# Interface edits in a minibinder against a Vibrio Sel1 repeat protein

A tyrosine stands out on the target, a Sel1 repeat family protein from Vibrio, offering both an aromatic ring and a hydroxyl group within a largely helical site of hydrophobic and charged residues. Variants of a 91-residue minibinder were compared at this site, each against the working design, meaning the best one so far. All structures and binding effects were model predictions, and experiments might show otherwise.

Target sequence: MFSEVLNTTAYELHDNLERLEKEDSCEANYIKGMFYFRGIVFEPDLDLAIKHLTNAGECGNIYAVRQLVSHYFSTLPNSRNALLKWYKTGEALNDPITIGNYAYFLYGEGNYDRAQVISLLKRRLSYTKASLVLPHYTLSRVYEKTDKCKGLYHLQLALENGGVEYVNEYIVRSKGVECTAHTVE

Starting binder sequence: MTWIEKLIKDAKELIEYLKKKIKEGDYDMDEVMKYISDGDLSQDEDFIFKVSILLFLNKENPEKFVKKLLELAEEELEKLKKKKEEEDKNN

Co-folded model of the target and the binder:
Amino acid sequence: MFSEVLNTTAYELHDNLERLEKEDSCEANYIKGMFYFRGIVFEPDLDLAIKHLTNAGECGNIYAVRQLVSHYFSTLPNSRNALLKWYKTGEALNDPITIGNYAYFLYGEGNYDRAQVISLLKRRLSYTKASLVLPHYTLSRVYEKTDKCKGLYHLQLALENGGVEYVNEYIVRSKGVECTAHTVE
Amino acid sequence: MTWIEKLIKDAKELIEYLKKKIKEGDYDMDEVMKYISDGDLSQDEDFIFKVSILLFLNKENPEKFVKKLLELAEEELEKLKKKKEEEDKNN
Repeated sequence: MFSEVLNTTAYELHDNLERLEKEDSCEANYIKGMFYFRGIVFEPDLDLAIKHLTNAGECGNIYAVRQLVSHYFSTLPNSRNALLKWYKTGEALNDPITIGNYAYFLYGEGNYDRAQVISLLKRRLSYTKASLVLPHYTLSRVYEKTDKCKGLYHLQLALENGGVEYVNEYIVRSKGVECTAHTVE
Repeated sequence: MTWIEKLIKDAKELIEYLKKKIKEGDYDMDEVMKYISDGDLSQDEDFIFKVSILLFLNKENPEKFVKKLLELAEEELEKLKKKKEEEDKNN
């Protein structure tokens, strides 16, 4: 796993550790947060990791936001308020990965605001550079009971984007269903 | 397209994007970071951590940052190709 770029970067970082430790920039806070979180260079310290990642996320570092979302998701249900804060922060920063995951989370809780979830998913789908599997799958589930063919359309799109794990679900949900040849959004 | 194939596609697109920026002499680090953030490679925490370290070390030298990032992206592509090759053999 160690490349020439990684080895050179690690050597340069060692020469810059004092600057890193003193600096209070978004980038420095993200790096320090990850060092404390993974126990790289620094002894692992979750409290300091969260402190630095929080500082980085609050000044707009989307990778700190994603890391905090991942962390607080893993500590549900107690972390729900913190998790929602960081989903909303990523939404405000227009991070499509966080927006899509936020929609999926709200769907997964049940009893969700349909308009909100659909709006988040449509924003996520307008962004085609990253994988569209999860947003299409989530829409397929949102429409499943209210517009069966629209749900199947999005499930098919999830498959076409590489969501091969959903093949059996498509077979089951499409059995006995007649959909007219119209593509709806 | 499998997840590994999507990562390979994104890595190739990132490499071509960076080569274009170098050819044009266009070293806007904020623009480059935004470009990366919108792709599938940005979901790889290890890759992004390395990118973030490069950014920190080179914030006063955008040309060096972009050139080092190209090297990192090329290494990532080779790593992904080897991983895909191993998956294909286990099939």

Residues belong to the binder unless marked as the target's.

## Round 1: E75N

Under E75N, predicted affinity stayed about level. Neither glutamate nor asparagine at this helix 4 position kept a steady contact with the target, so the charge probably contributed little. The edit was not kept.

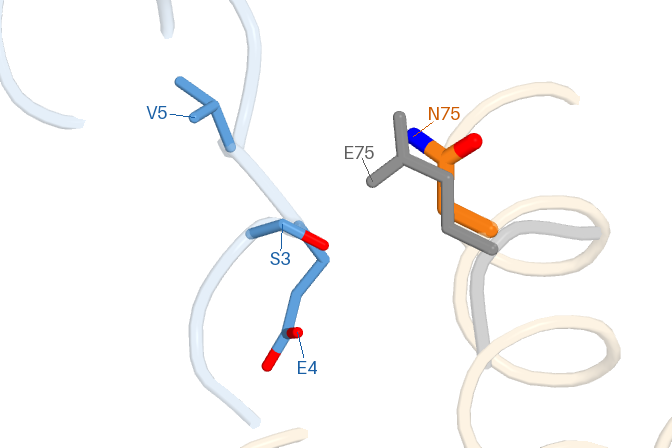
E75N near target S3, E4 and V5, with the old side chain in gray, the new one in orange and target residues in blue. In every panel, a dashed line is a polar contact in that particular model; only those that persist from model to model count as bonds in the text.

## Round 2: S37Y and D38V

S37Y with D38V was predicted to reduce affinity. In helix 2, S37 had made a backbone hydrogen bond to target R66, whereas tyrosine lay against target Y63. Valine exchanged the contacts of D38 with target Y127, K129 and A130 for a backbone hydrogen bond to target K129. The bulky tyrosine may have shifted the helix, but neither edit was isolated. Both were dropped.

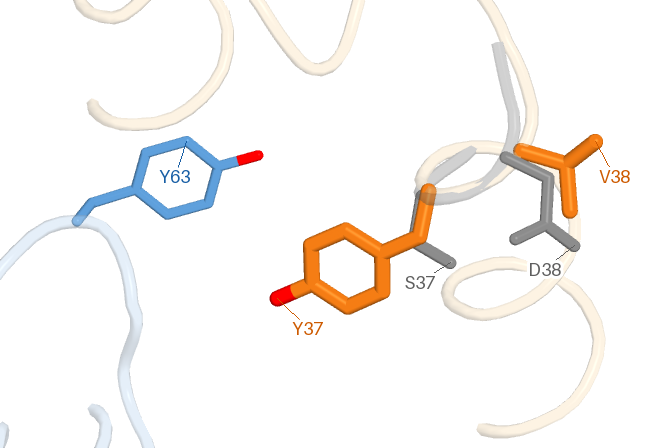
S37Y and D38V with target Y63, the old binder laid onto the new pose.

## Round 3: D38V and F56D

The computed verdict on D38V with F56D was essentially unchanged binding. Here valine preserved the backbone hydrogen bond with target A130. In helix 3, F56 had nestled among target L13, R19, L20, E23, A28 and I31. Aspartate still touched target I31 and formed a salt bridge with target R19, which perhaps offset the lost packing and the like charge of target E23 nearby. Neither edit was retained.

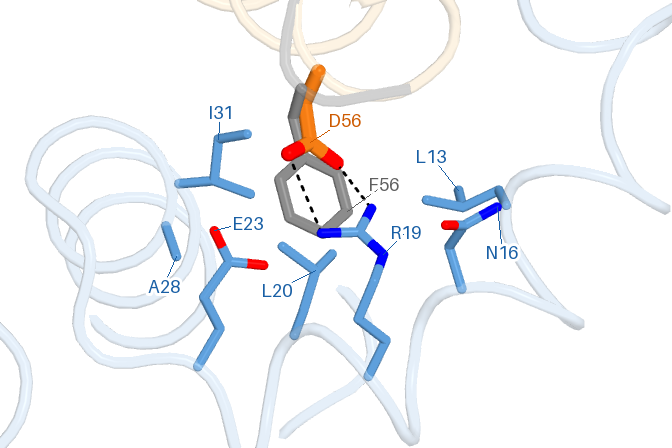
F56D among target L13, R19, L20, E23, A28 and I31.

## Round 4: L54H and F56E

Once L54H and F56E were made, the binder was expected to grip about as tightly as the working design. In helix 3, L54 had rested on target T9, which histidine only grazed. E56 behaved like aspartate, pairing with target R19 and touching target I31 while lying near target E23. Charge pairing again seemed able to stand in for the ring, but the working design stayed as it was.

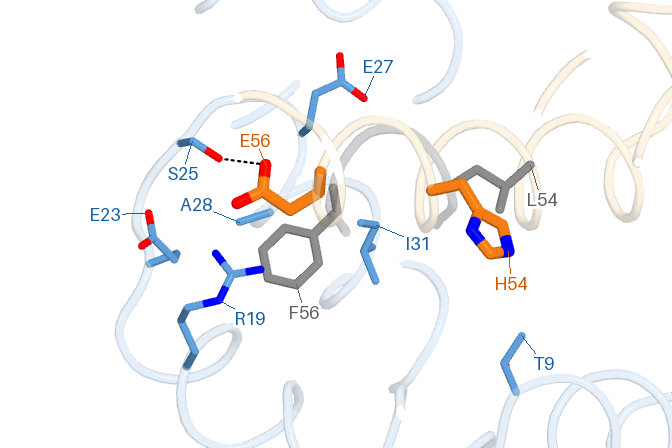
F56E and L54H with target T9, R19, E23 and I31.

## Round 5: K6G

The K6G variant was classed as neutral for predicted binding. K6, in helix 1, had donated a hydrogen bond to target S131, and glycine made no lasting contact. Such bonds often add little because water competes for both partners. Lysine was retained.

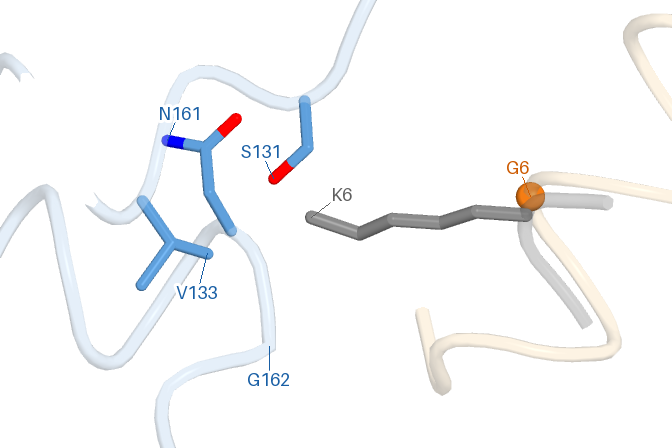
K6G beside target S131, V133, N161 and G162.

## Round 6: F49P and K59R

F49P with K59R greatly weakened predicted affinity. F49 had seated helix 3 against target I31, M34 and F35, while proline met target F2 instead. In the following loop, R59 reproduced lysine's salt bridge with target E23. Proline, which both left the hydrophobic patch and lacks the amide hydrogen a helix needs, was the likelier cause, though it was not tested alone. The pair was discarded.

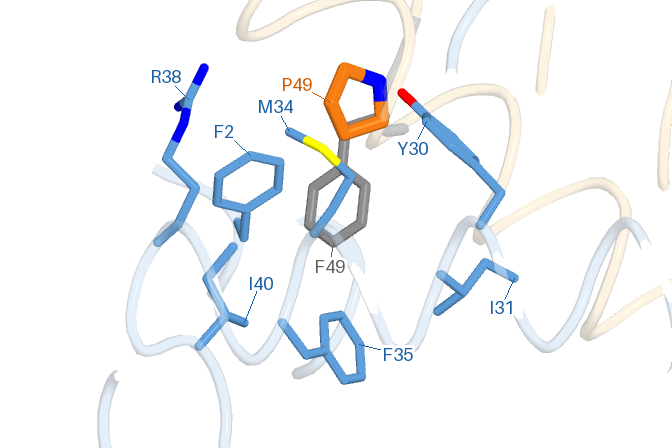
F49P with target F2, I31, M34 and F35.

## Round 7: V51A and L55K

Under V51A and L55K, predicted affinity moved upward. In helix 3, L55 had leaned on target E27, and lysine kept that contact while adding a salt bridge to it. Position 51 had no steady target partner before or after. Elsewhere, M33 gained a backbone hydrogen bond to target Y63, while S42 and I53 lost some packing. Matching an acid with a long, positive side chain plausibly helped, although the edits were not separated. Both entered the working design.

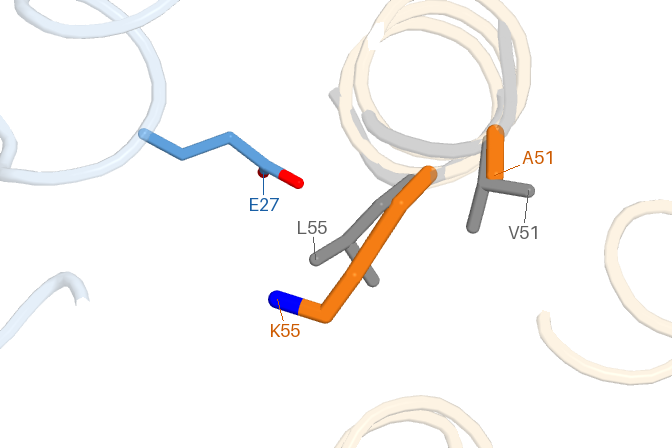
L55K and V51A with target E27.

## Round 8: D46Y

D46Y was modelled as affinity-neutral. D46, early in helix 3, had formed a salt bridge with target R38, which tyrosine scarcely reached. F49 meanwhile gained contact with target I40. Either the bridge was worth little or the new packing compensated. The edit was set aside.

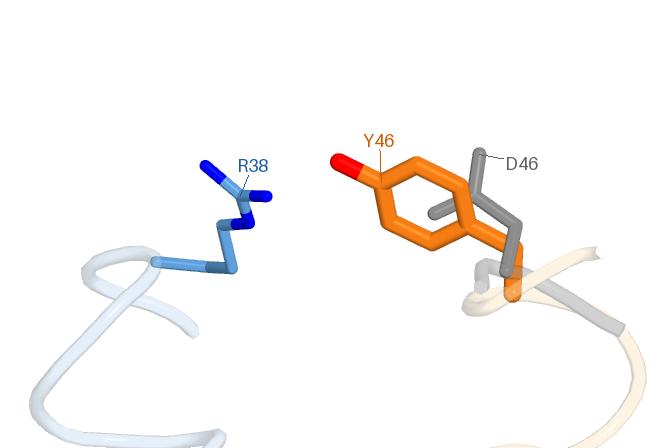
D46Y beside target R38.

## Round 9: Q43H and E75W

For Q43H with E75W, the computed verdict was sharply reduced binding. Loop residue 43 stayed against target I97. In helix 4, E75 had only brushed target E4, whereas tryptophan lay on target F2 and S3. Hydrogen bonds from K6 to target S131 and from the S42 backbone to target R66 disappeared. The large ring may have pulled the binder out of position, but histidine could also have contributed. Neither was kept.

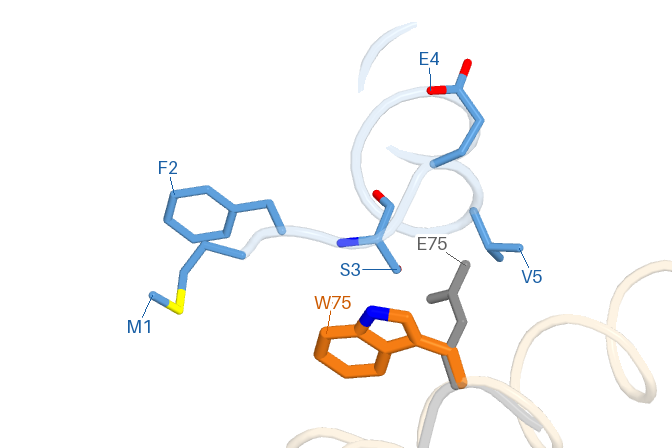
E75W with target M1, F2, S3, E4 and V5.

## Round 10: F49L

With F49L in place, the binder was predicted to hold the target more tightly than the working design did. Leucine covered the same patch as phenylalanine, target I31, M34 and F35. Around it, S37 gained packing with target Y63, I48 with target Y30, and S52 formed a hydrogen bond to target E27. The smaller hydrophobic side chain probably let helix 3 settle more snugly. F49L was carried forward.

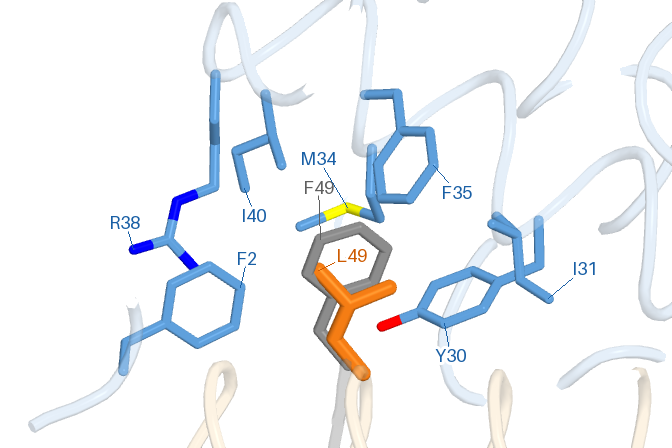
F49L with target Y30, I31, M34 and F35.

## Round 11: I36K

The I36K variant was computed to destabilize binding. Both side chains at this helix 2 position merely skimmed target Y63, so the local contacts did not explain the result. Elsewhere, the D10 salt bridge with target K129 and the M33 backbone bond to target Y63 were lost, suggesting an indirect effect on how the helices sat. Isoleucine stayed.

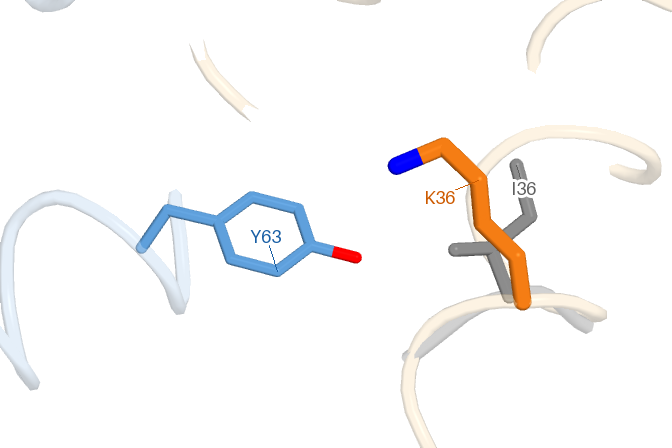
I36K near target Y63.

## Round 12: G39M and I48T

G39M with I48T left predicted affinity much as it was. Loop residue 39 hardly touched target K129 and A130 in either form. In helix 3, I48 had spanned target Y30 and Y63, and threonine reached only the latter. K6 also changed hydrogen-bond partners, moving to the backbone of target K129. Neither edit was adopted.

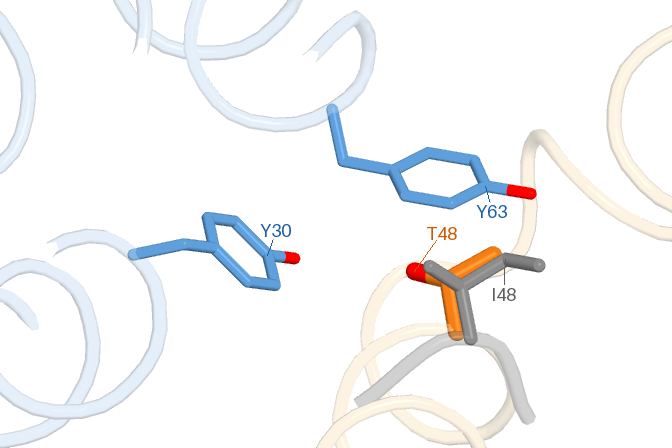
I48T with target Y30 and Y63.

## Round 13: I48Y and K79Q

Under I48Y and K79Q, modelled affinity fell. Tyrosine contacted target Y30 and Y63 just as isoleucine had, and position 79 in helix 4 had no steady contact either way. S42 gained hydrogen bonds to target Y63, but K6 lost those to target S131 and N161, and D10 lost its salt bridge. Extra bulk at position 48 may have tilted the binder, though K79Q could not be excluded. Both were dropped.

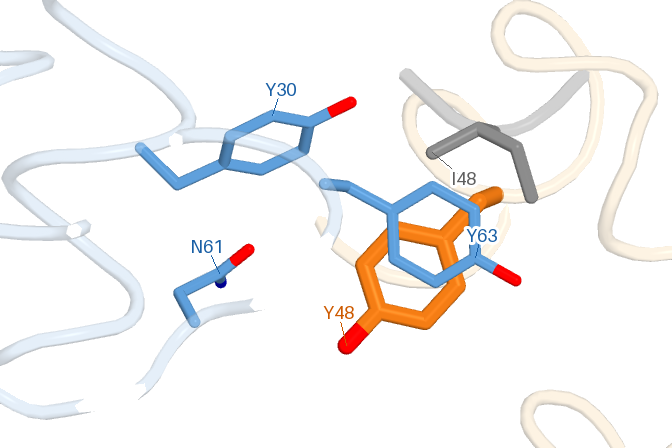
I48Y with target Y30, N61 and Y63.

## Round 14: Y35D

Y35D was rated neutral for predicted affinity. Y35, in helix 2, had lain against target K129. Aspartate made no steady contact despite its complementary charge, and the D10 salt bridge to the same lysine also vanished. These contacts therefore seemed dispensable. The edit was not carried forward.

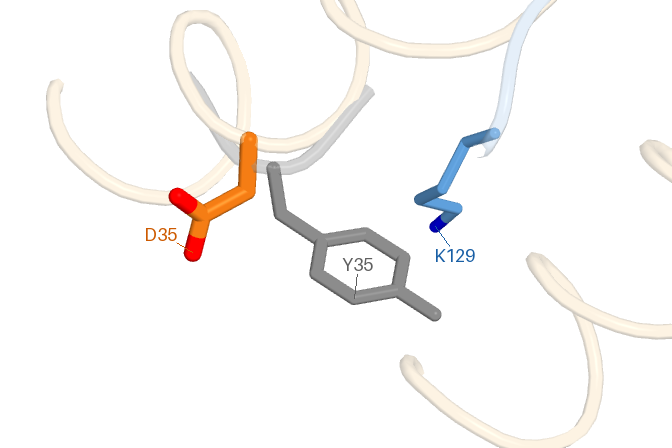
Y35D near target K129.

## Round 15: I48T

The verdict on I48T alone was little change in computed binding. Threonine again gave up target Y30 while holding target Y63, which M33 now also pressed against. Its compact, branched shape apparently substituted adequately for isoleucine, which remained in the working design.

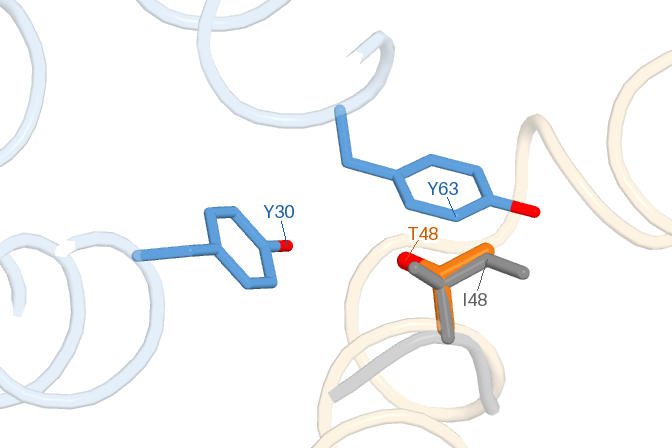
I48T beside target Y30 and Y63.

## Round 16: K50Y

After K50Y, the expected grip was about that of the working design. Lysine at this helix 3 position had touched target F2, and tyrosine met target L6 instead. I53 gained packing with target T9 and L13 while L49 lost target I31, so the changes may have cancelled. The edit was not kept.

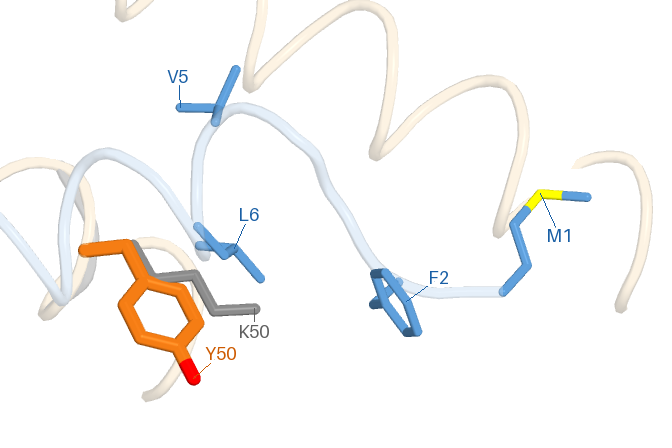
K50Y with target M1, F2, V5 and L6.

## Round 17: L57Q

The L57Q variant was neutral for modelled binding. Late in helix 3, L57 had contacted target T9, E12, L13 and N16, while glutamine retained only target L13. K64 lost its salt bridge with target E12, but I53 and F56 both gained contact with target L13, possibly compensating. Leucine was retained.

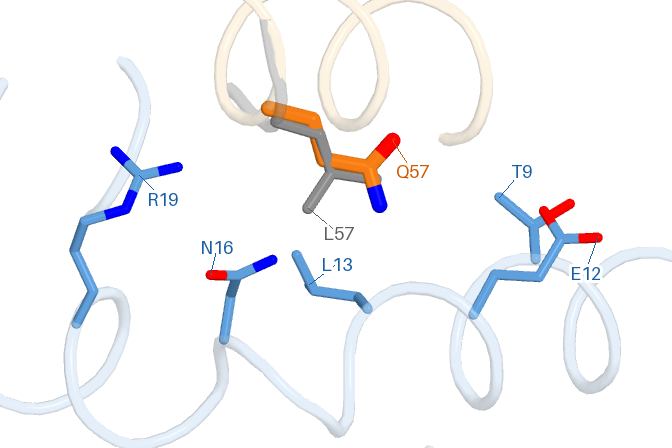
L57Q with target T9, E12, L13 and N16.

## Round 18: I48D and F56D

I48D with F56D weakened predicted affinity. D48 kept contact with target Y63 but lost target Y30, and D56 again traded most of the ring's packing for a salt bridge with target R19. L49 also lost target F35. Since F56D had been tolerated in another combination, a charge beside the target tyrosines may have been costly, or helix 3 may not have tolerated both hydrophobic losses together. The pair was rejected.

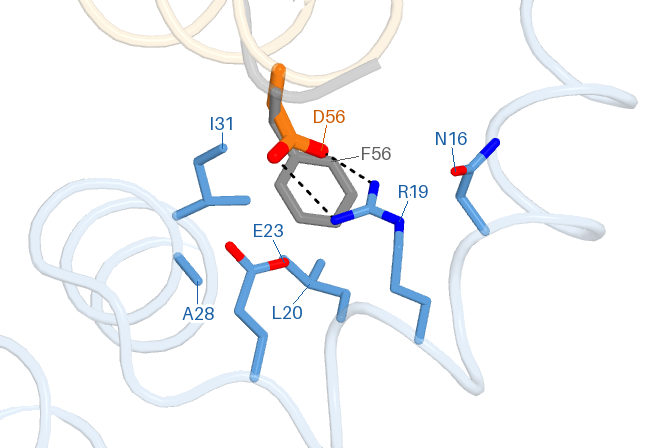
F56D with target R19, L20, E23, A28 and I31.

## The final design and what the target favored

The best design overall came from round 10 and carried F49L, V51A and L55K. Its predicted binding was far better than that of the start, and its interface was modelled with confidence.

Final binder sequence: MTWIEKLIKDAKELIEYLKKKIKEGDYDMDEVMKYISDGDLSQDEDFILKASILKFLNKENPEKFVKKLLELAEEELEKLKKKKEEEDKNN

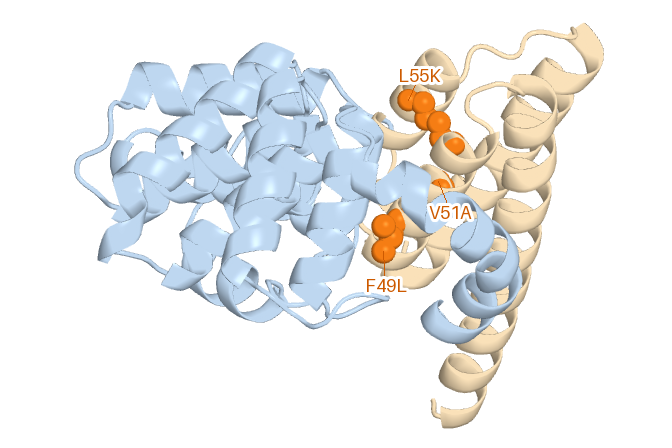
The final complex, with the target in pale blue, the binder in pale orange and side chains that differ from the start as orange spheres.

The predictions favored an interface carried by helix 3. Position 49 suited a hydrophobic side chain against target I31, M34 and F35, with leucine preferred to phenylalanine and I53 packed alongside. Lysine at 55, facing target E27, was favored together with alanine at 51. Position 48 suited compact, uncharged isoleucine or threonine beside target Y63. Position 56 accepted phenylalanine or, in some combinations, an acid paired with target R19. In helix 2 and the next loop, the small polar residues S37, D38, D40 and S42 supplied hydrogen bonds to target Y63, R66, A130 and S131. The single edits at 6, 35, 46, 50, 57 and 75 made little predicted difference.

The predictions disfavored lysine at 36. They also argued, from paired edits only, against tyrosine at 37, tyrosine or aspartate at 48, and most strongly the pairs containing proline at 49 or tryptophan at 75. Overall, they favored close fit and matched charge over added bulk.